# Tuning a nanobody against the GTP-binding protein Era

A phenylalanine on a beta strand, followed closely by three arginines in a row, marks this site on the GTP-binding protein Era from Rhodospirillales. Acidic side chains lie nearby, and helices border the patch. Every structure and binding effect here is computed, and none is measured.

Target sequence: MAEPRVRTEFWVKAQLRLCDQAMLPAFVRRRGDSDAGVVIVKLDRMNGTSEVFVQARAGDGSRGWVRGSGEGPVLDAEAESYIRRQLSFDPDIWVLELEDPGELYVLDGPLIT

Starting nanobody (VHH): QVQLQESGGGLVQAGGSLRLSCAASGSISRNYAMGWYRQAPGKEREFVATIVGGTKTYYADSVKGRFTISRDNAKNTVYLQMNSLKPEDTAVYYCAVSEDYWEMKEGDVKYWGQGTQVTVSS

Computed backbone of the complex, before any changes:
Amino acid sequence: MAEPRVRTEFWVKAQLRLCDQAMLPAFVRRRGDSDAGVVIVKLDRMNGTSEVFVQARAGDGSRGWVRGSGEGPVLDAEAESYIRRQLSFDPDIWVLELEDPGELYVLDGPLIT
Amino acid sequence: QVQLQESGGGLVQAGGSLRLSCAASGSISRNYAMGWYRQAPGKEREFVATIVGGTKTYYADSVKGRFTISRDNAKNTVYLQMNSLKPEDTAVYYCAVSEDYWEMKEGDVKYWGQGTQVTVSS
């Protein structure tokens, strides 16, 4: 059974507000489709590495996240290449980037493996 | 409800330097992009530079290595240091604030300043 849907634009704005309140720099690098665009979250560890997560649904319809590149933090250039490739396949994708060296940002759902 | 005020424009000889400032009235989230566009006589307005947060900067190819953008979030102020100025840099320079989108087309800019004239003489 699928979870209730929130328009992507509203979800992104809510994340930006939460991050601003937590003093966690967060930016929309790419605006996607306002209604149903998929979100990529890039967590810049500010040490030359980043982690990339892509919004996804599990087989039971529940919301979660898939790790995009690597099995942990990767070089920033590798993260950027992954994101660029995803955008070439789906131009409706949003890209949200956070400067998060302290690993303070918590995804709002589980990793799907 | 945000007003932008540019300053620092003027007349300068080629090879010289100027520093533009843009102060914003009202509260601007540090997650907004702040930047500069310019318009030369008879041309369309073009992107110059943008800064998001305190560390992410982007420049037009025509100004890379000569211009430096910086931001003082405590003062809601963005600066453009312009070095090695050329006559083709002559334009009205506009401060711009964009909500959340740093790959923005000009149409996505939410707040514009009134502009400041920069004139570079030979």
């Amino acid at each position: 059974m699928a979870e209730p849907r929130v328009r992507t634009e509203f979800w992104v704005k809510a994340q930006l507000r939460l991050c601003d309140q937590a003093m966690l720099p967060a930016f929309v690098r790419r605006r996607g489709d306002s209604d149903a665009g998929v979100v990529i979250v890039k967590l810049d560890r500010m040490n030359g590495t980043s982690e990339v997560f892509v919004q996804a649904r599990a087989g039971d319809g529940s919301r979660g996240w898939v790790r995009g590149s690597g099995e942990g933090p990767v070089l920033d250039a590798e993260a950027e290449s992954y994101i660029r490739r995803q955008l070439s396949f789906d131009p409706d994708i949003w890209v949200l980037e956070l400067e998060d060296p302290g690993e303070l940002y918590v995804l709002d759902g589980p990793l799907i493996t | 409800q945000v007003q932008l005020q540019e300053s620092g424009g003027g007349l300068v000889q080629a090879g010289g330097s100027l520093r533009l400032s843009c102060a914003a009235s009202g509260s601007i989230s540090r997650n907004y992009a702040m930047g500069w566009y310019r318009q030369a006589p008879g041309k369309e307005r073009e992107f110059v530079a943008t800064i998001v947060g305190g560390t992410k900067t982007y420049y037009a190819d025509s100004v890379k290595g000569r211009f430096t953008i910086s931001r003082d979030n405590a003062k809601n102020t963005v600066y453009l240091q312009m070095n090695s100025l050329k006559p083709e840099d002559t334009a009205v320079y506009y401060c711009a604030v964009s909500e959340d989108y740093w790959e923005m087309k000009e149409g996505d800019v939410k707040y514009w300043g009134q502009g400041t004239q920069v004139t570079v003489s030979s």

Numbering runs sequentially along each chain, with no antibody scheme. Mutations are always in the nanobody, and each trial is compared with the working design, meaning the best one so far.

## Trial 1: S29->P + Y101->Q

The model suggests that S29->P + Y101->Q lowers affinity. Before the change, S29 in CDR1 only grazes target D20, while Y101 in CDR3 rests against target V28 and R31 and hydrogen bonds to the latter. The variant has no reliable pose. Proline restricts the backbone and glutamine gives up a ring, so either could be responsible.

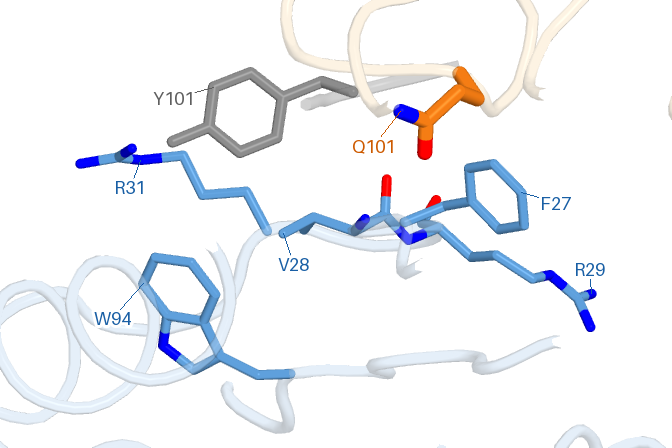
Y101->Q laid onto the earlier pose near target V28 and R31, with the old side chain gray, the new one orange and target residues blue. These views use one predicted model apiece and draw its polar contacts as dashes; the text goes by what most predictions agree on, which may be fewer bonds.

## Trial 2: Y101->L + E103->I

For Y101->L + E103->I, the predicted direction of binding is downward. These CDR3 mutations remove the hydroxyl that can bond to target R31 and an acid at the edge of target R29 and R30. The new contacts are uncertain, but two greasy side chains seem a poor match for a run of arginines.

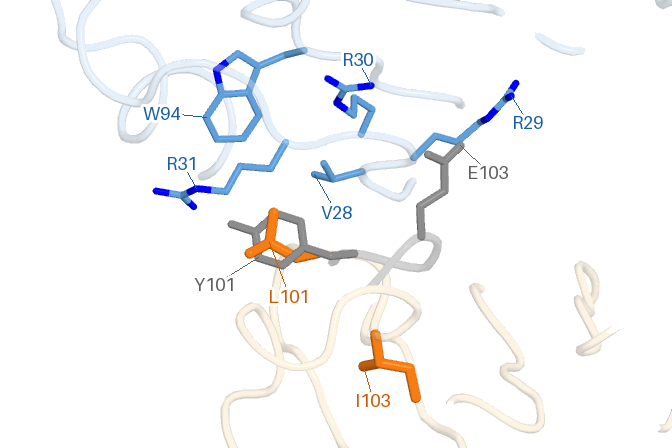
Y101->L + E103->I with target V28, R29, R30 and R31.

## Trial 3: E103->I

According to the structural model, E103->I alone decreases binding, and the variant cannot be placed with confidence. E103 hardly touches target R29 and R30, but opposite charges attract without close contact, so the loss may be electrostatic.

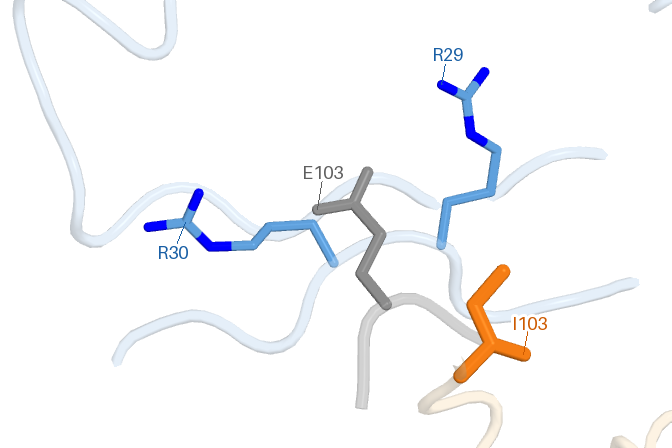
E103->I overlaid on the earlier pose, beside target R29 and R30.

## Trial 4: E103->Y

The calculations indicate that E103->Y disfavors complex formation. Tyrosine can stack against arginine, yet no dependable pose emerges. Two quite different neutral replacements now fare worse, which points to the negative charge as the useful feature.

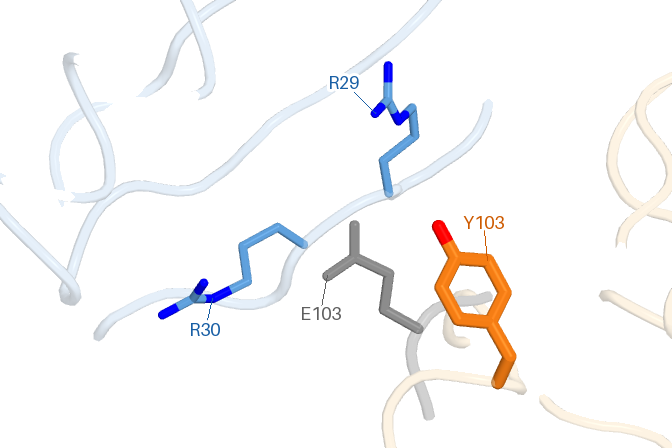
E103->Y overlaid on the earlier pose, beside target R29 and R30.

## Trial 5: Y101->L

The model puts affinity lower with Y101->L alone, and leaves the binding mode unresolved. Leucine could still offer a hydrophobic surface to target V28, but it has neither a flat ring nor a hydroxyl for target R31. Hydrophobicity alone appears insufficient.

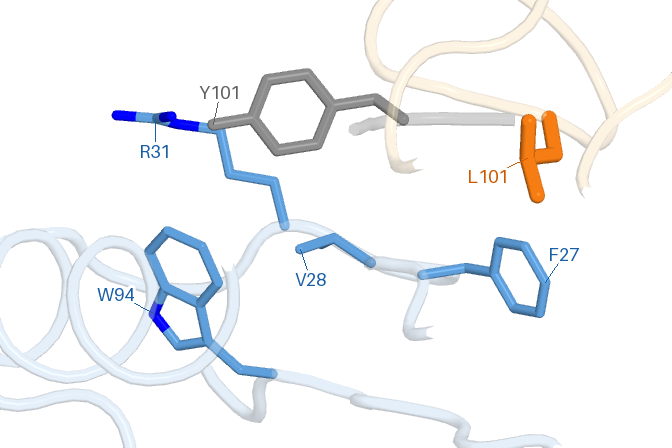
Y101->L overlaid on the earlier pose, near target F27, V28 and R31.

## Trial 6: K56->L

With K56->L, computed binding goes down. K56 in CDR2 forms salt bridges with target D44 and E97 and lies against target E99. The new pose is unreliable, but leucine cannot make salt bridges and would presumably leave those acids without a partner.

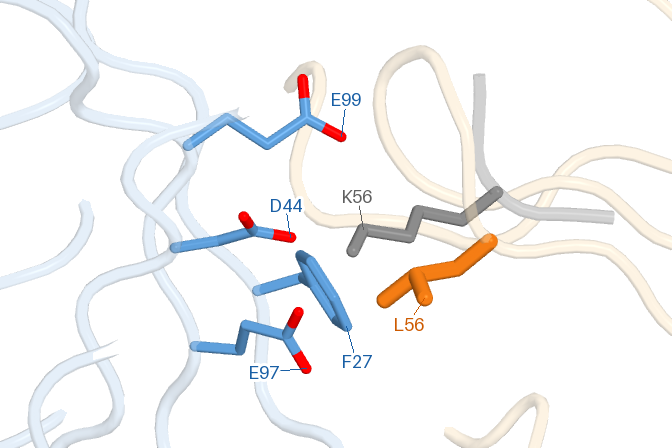
K56->L with target F27, D44, E97 and E99.

## Trial 7: R30->I + G53->D

In the structural model, R30->I + G53->D decreases binding. The nanobody's R30, in CDR1, pairs with target D20 and leans on target M23, while G53 in CDR2 brushes target F27. The mutations remove a salt bridge and put a charge near an aromatic ring. With both changed and no trustworthy pose, neither can be singled out.

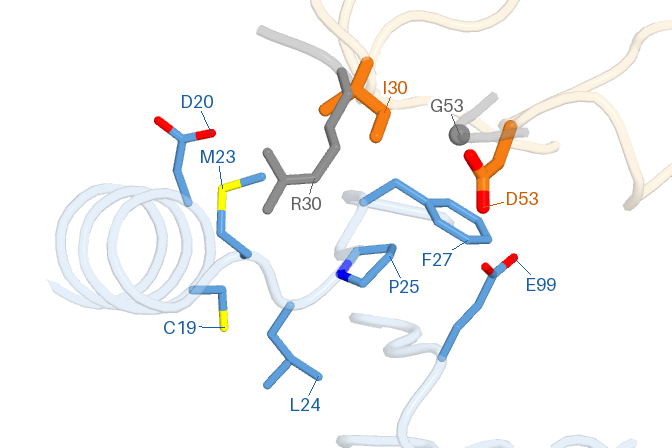
R30->I + G53->D with target D20, M23 and F27.

## Trial 8: R30->G + D100->N

The calculations find R30->G + D100->N roughly neutral for complex formation, so the working design stays. Glycine cannot keep the salt bridge to target D20. D100 in CDR3 touches target L16 and makes a backbone hydrogen bond with target V28, both of which asparagine could preserve. The salt bridge may be dispensable, though the pose is uncertain and the mutations could offset each other.

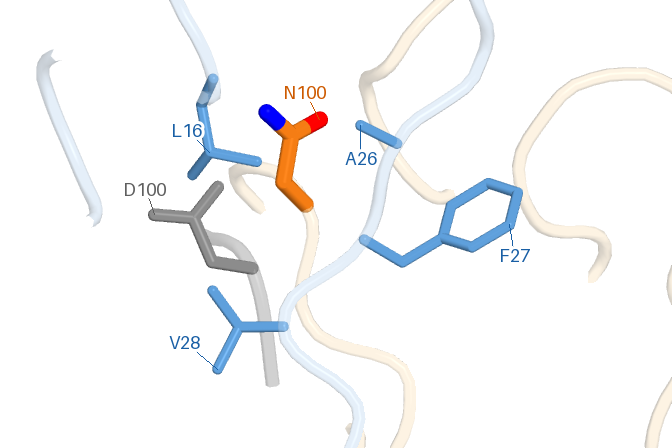
D100->N with target L16, A26, F27 and V28.

## Trial 9: K56->S

The model suggests that K56->S leaves affinity lower, with no clear binding mode. Serine is polar, but short and uncharged, so it cannot replace the salt bridges to target D44 and E97. Together with the leucine result, this implies a need for positive charge.

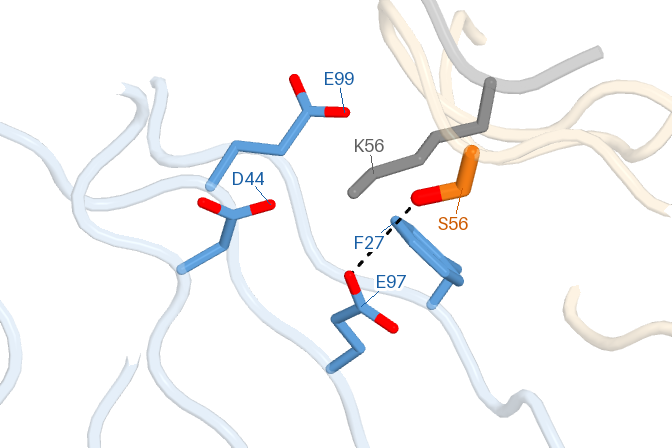
K56->S with target F27, D44, E97 and E99.

## Trial 10: Y101->I

For Y101->I, predicted binding moves downward, and the pose is again doubtful. Like leucine, isoleucine lacks the ring and hydroxyl that tyrosine presents to target V28 and R31. A different aliphatic shape apparently does not make up for them.

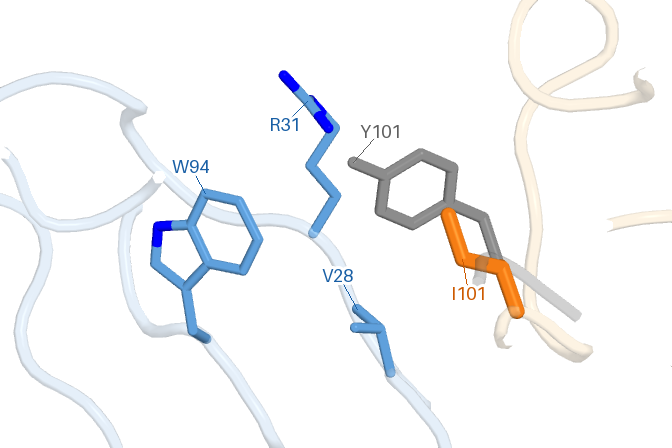
Y101->I with target V28, R31 and W94.

## Trial 11: R30->Q + K56->R

According to the structural model, R30->Q + K56->R increases binding, and this becomes the working design. Q30 gives up target D20 and M23 and only skims target F27. R56 keeps the salt bridges to target D44 and E97, adds one to target E99, and lies against target F27. Nanobody D100 also gains contact with target R31.

Arginine's broad charged group suits a cluster of acids, but the gain belongs to the pair, since neither mutation is tested alone.

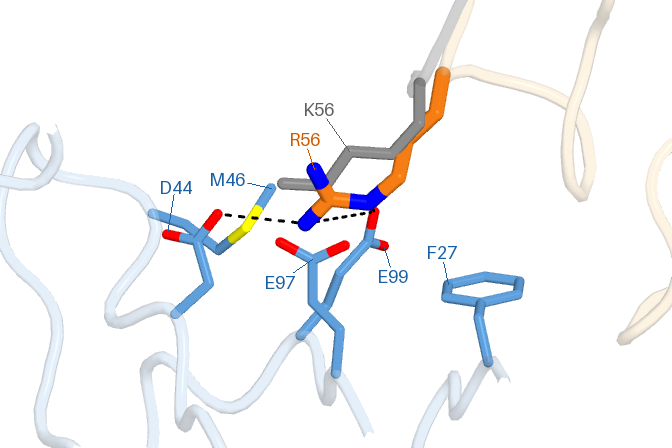
K56->R with target F27, D44, E97 and E99.

## Trial 12: K110->D

The calculations indicate that K110->D strongly disfavors complex formation. K110 in CDR3 has no lasting contact with the target, and the variant has no credible pose, so contacts do not explain the drop. Reversing the charge might disturb the loop's shape.

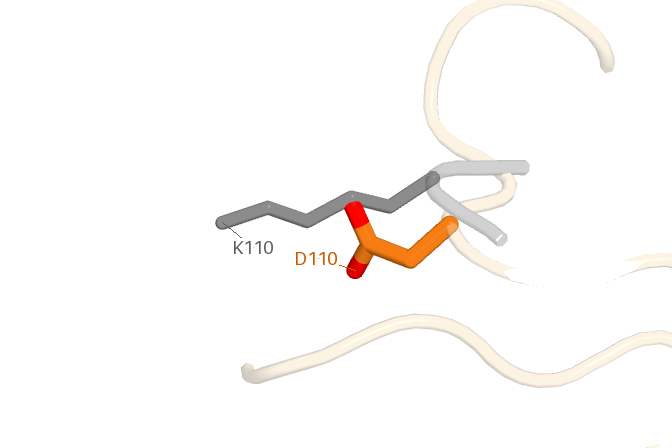
K110->D, with no target residue close enough to draw.

## Trial 13: G54->N

The model puts affinity much higher with G54->N, which joins Q30 and R56 in the working design. Neither glycine nor asparagine at this CDR2 position touches the target consistently. Elsewhere, Y101 gains a backbone hydrogen bond to target R29. The effect looks indirect, perhaps through loop conformation, and the contacts do not account for its size.

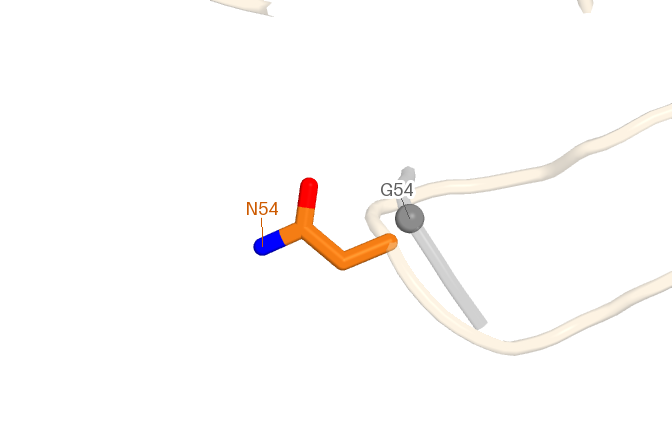
G54->N, with no target residue close enough to draw.

## Trial 14: N31->A + W102->Y

With N31->A + W102->Y, predicted binding stays about level, and the pair is not kept. In CDR1, A31 still touches target L16 but loses the hydrogen bond to the backbone of target A26. In CDR3, Y102 retains the backbone bond to target R29 and contact with target R29, R30 and L87. It loses tryptophan's reach to I83 and R84 on the target helix. The retained contacts may be the ones that matter most.

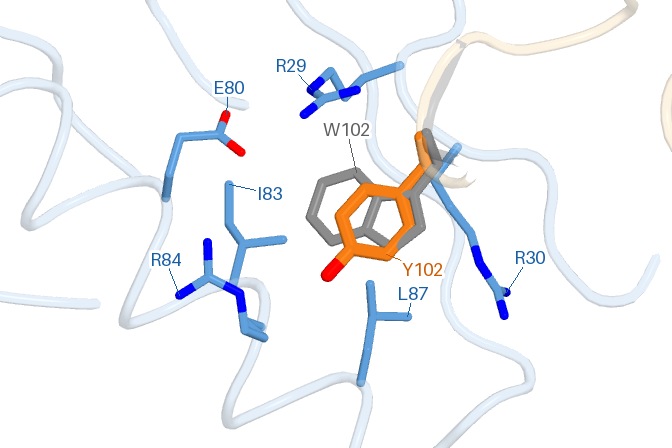
W102->Y with target R29, R30, I83, R84 and L87.

## Trial 15: R56->K + G107->S

In the structural model, R56->K + G107->S leaves binding essentially unaffected, so R56 and G107 stay. Lysine now makes the same salt bridges as arginine, to target D44, E97 and E99, and nanobody T55 gains a hydrogen bond to target E99. Position 107 in CDR3 has no stable target contact either way. In this background, either basic residue seems to serve at 56.

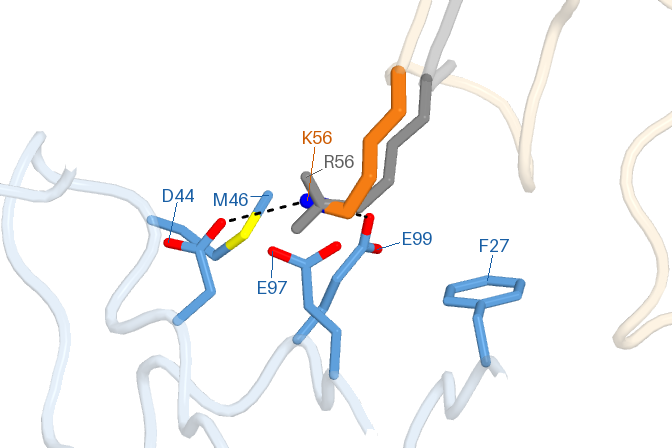
R56->K with target F27, D44, E97 and E99.

## Trial 16: Q30->E + Y101->G

The calculations indicate that Q30->E + Y101->G heavily disfavors the complex, leaving no reliable pose. Q30 only grazes target F27. Y101 by now lies along target F27, V28 and R29, with backbone bonding to R29 and a hydrogen bond to target E97. Glycine removes the side chain and loosens the backbone, making it the likelier cause, although the added acid may contribute.

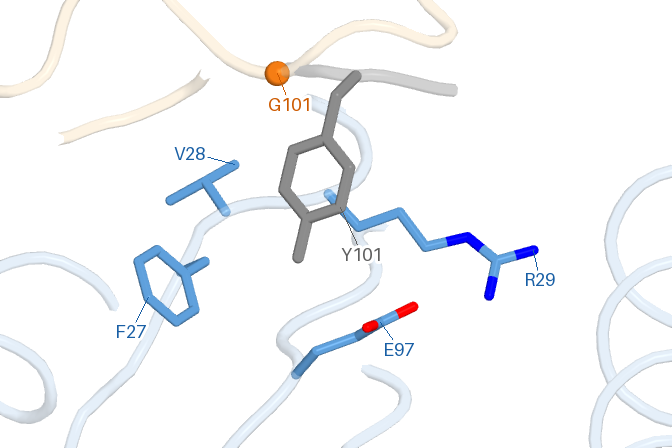
Y101->G with target F27, V28, R29 and E97.

## Trial 17: R56->Y + Y101->F

The model suggests that R56->Y + Y101->F leaves affinity far lower. Tyrosine at 56 cannot form the salt bridges to target D44, E97 and E99. Phenylalanine at 101 keeps the ring but lacks a hydroxyl for target E97. The pose is uncertain, but losing both partners of that acid could explain the drop.

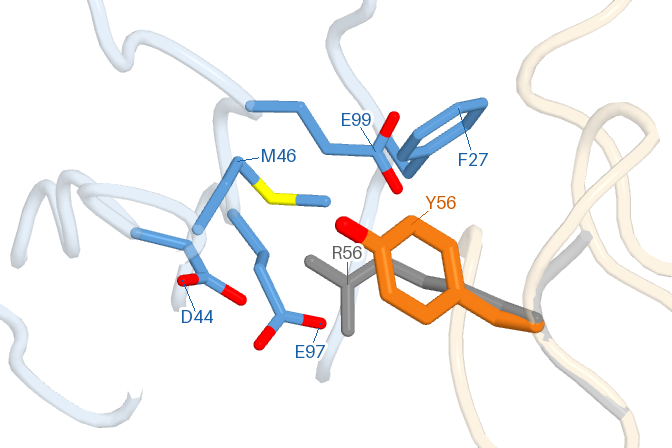
R56->Y overlaid on the earlier pose, near target D44, E97 and E99.

## Trial 18: R56->H + Y101->F

For R56->H + Y101->F, computed binding falls steeply, with no dependable pose. Histidine is shorter than arginine and mostly uncharged at neutral pH, so it is probably a weak partner for the three target acids. Y101->F is never tested alone, which leaves the hydroxyl's own value open.

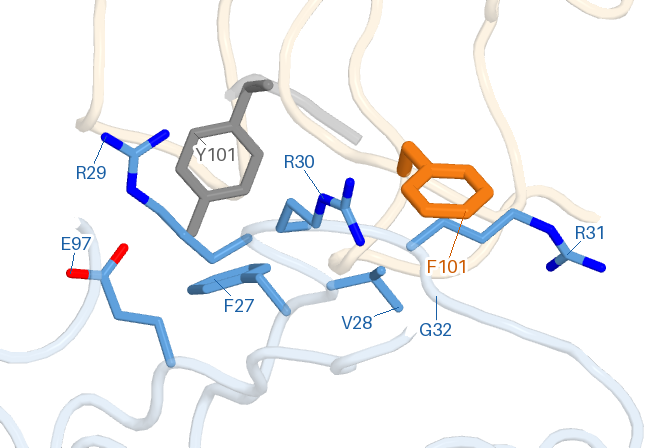
Y101->F overlaid on the earlier pose, near target F27, V28, R29 and E97.

## What this target wants from a binder

The best design overall comes from trial 13 and carries R30->Q + G54->N + K56->R. It is predicted to bind far better than the start, with moderate confidence in the interface.

Final sequence: QVQLQESGGGLVQAGGSLRLSCAASGSISQNYAMGWYRQAPGKEREFVATIVGNTRTYYADSVKGRFTISRDNAKNTVYLQMNSLKPEDTAVYYCAVSEDYWEMKEGDVKYWGQGTQVTVSS

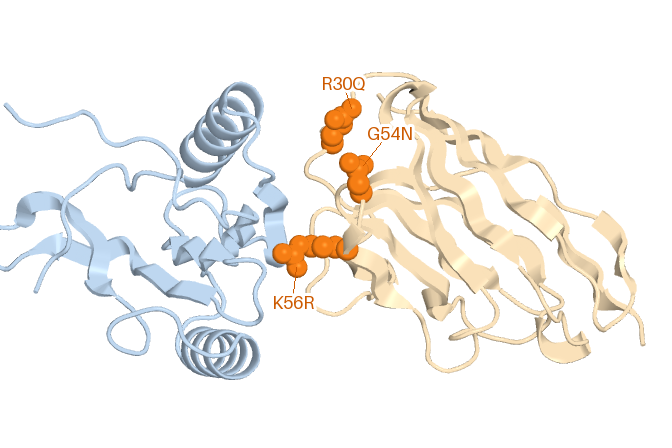
The final complex, with the target pale blue, the nanobody pale orange and side chains that differ from the start as orange spheres.

The predictions favor a long, positively charged side chain at nanobody position 56, arginine or lysine, facing target D44, E97 and E99. They also favor tyrosine at 101, lying along the target strand from F27 to R29, and an aromatic at 102. Tryptophan there reaches the target helix at I83, R84 and L87, though tyrosine appears tolerated.

Acids in CDR3 complement the target's arginines: nanobody E99 and D100 engage target R31, and E103 is preferred over both neutral replacements tried. Nanobody V52 covers target F27, and N31 meets target L16 and A26, although its hydrogen bond seems optional. Position 30 does not appear to need arginine.

Away from direct contact, the predictions favor asparagine at 54 and keeping lysine at 110. They argue against uncharged residues at 56, non-aromatic residues at 101, hydrophobic replacements at 103 and aspartate at 110.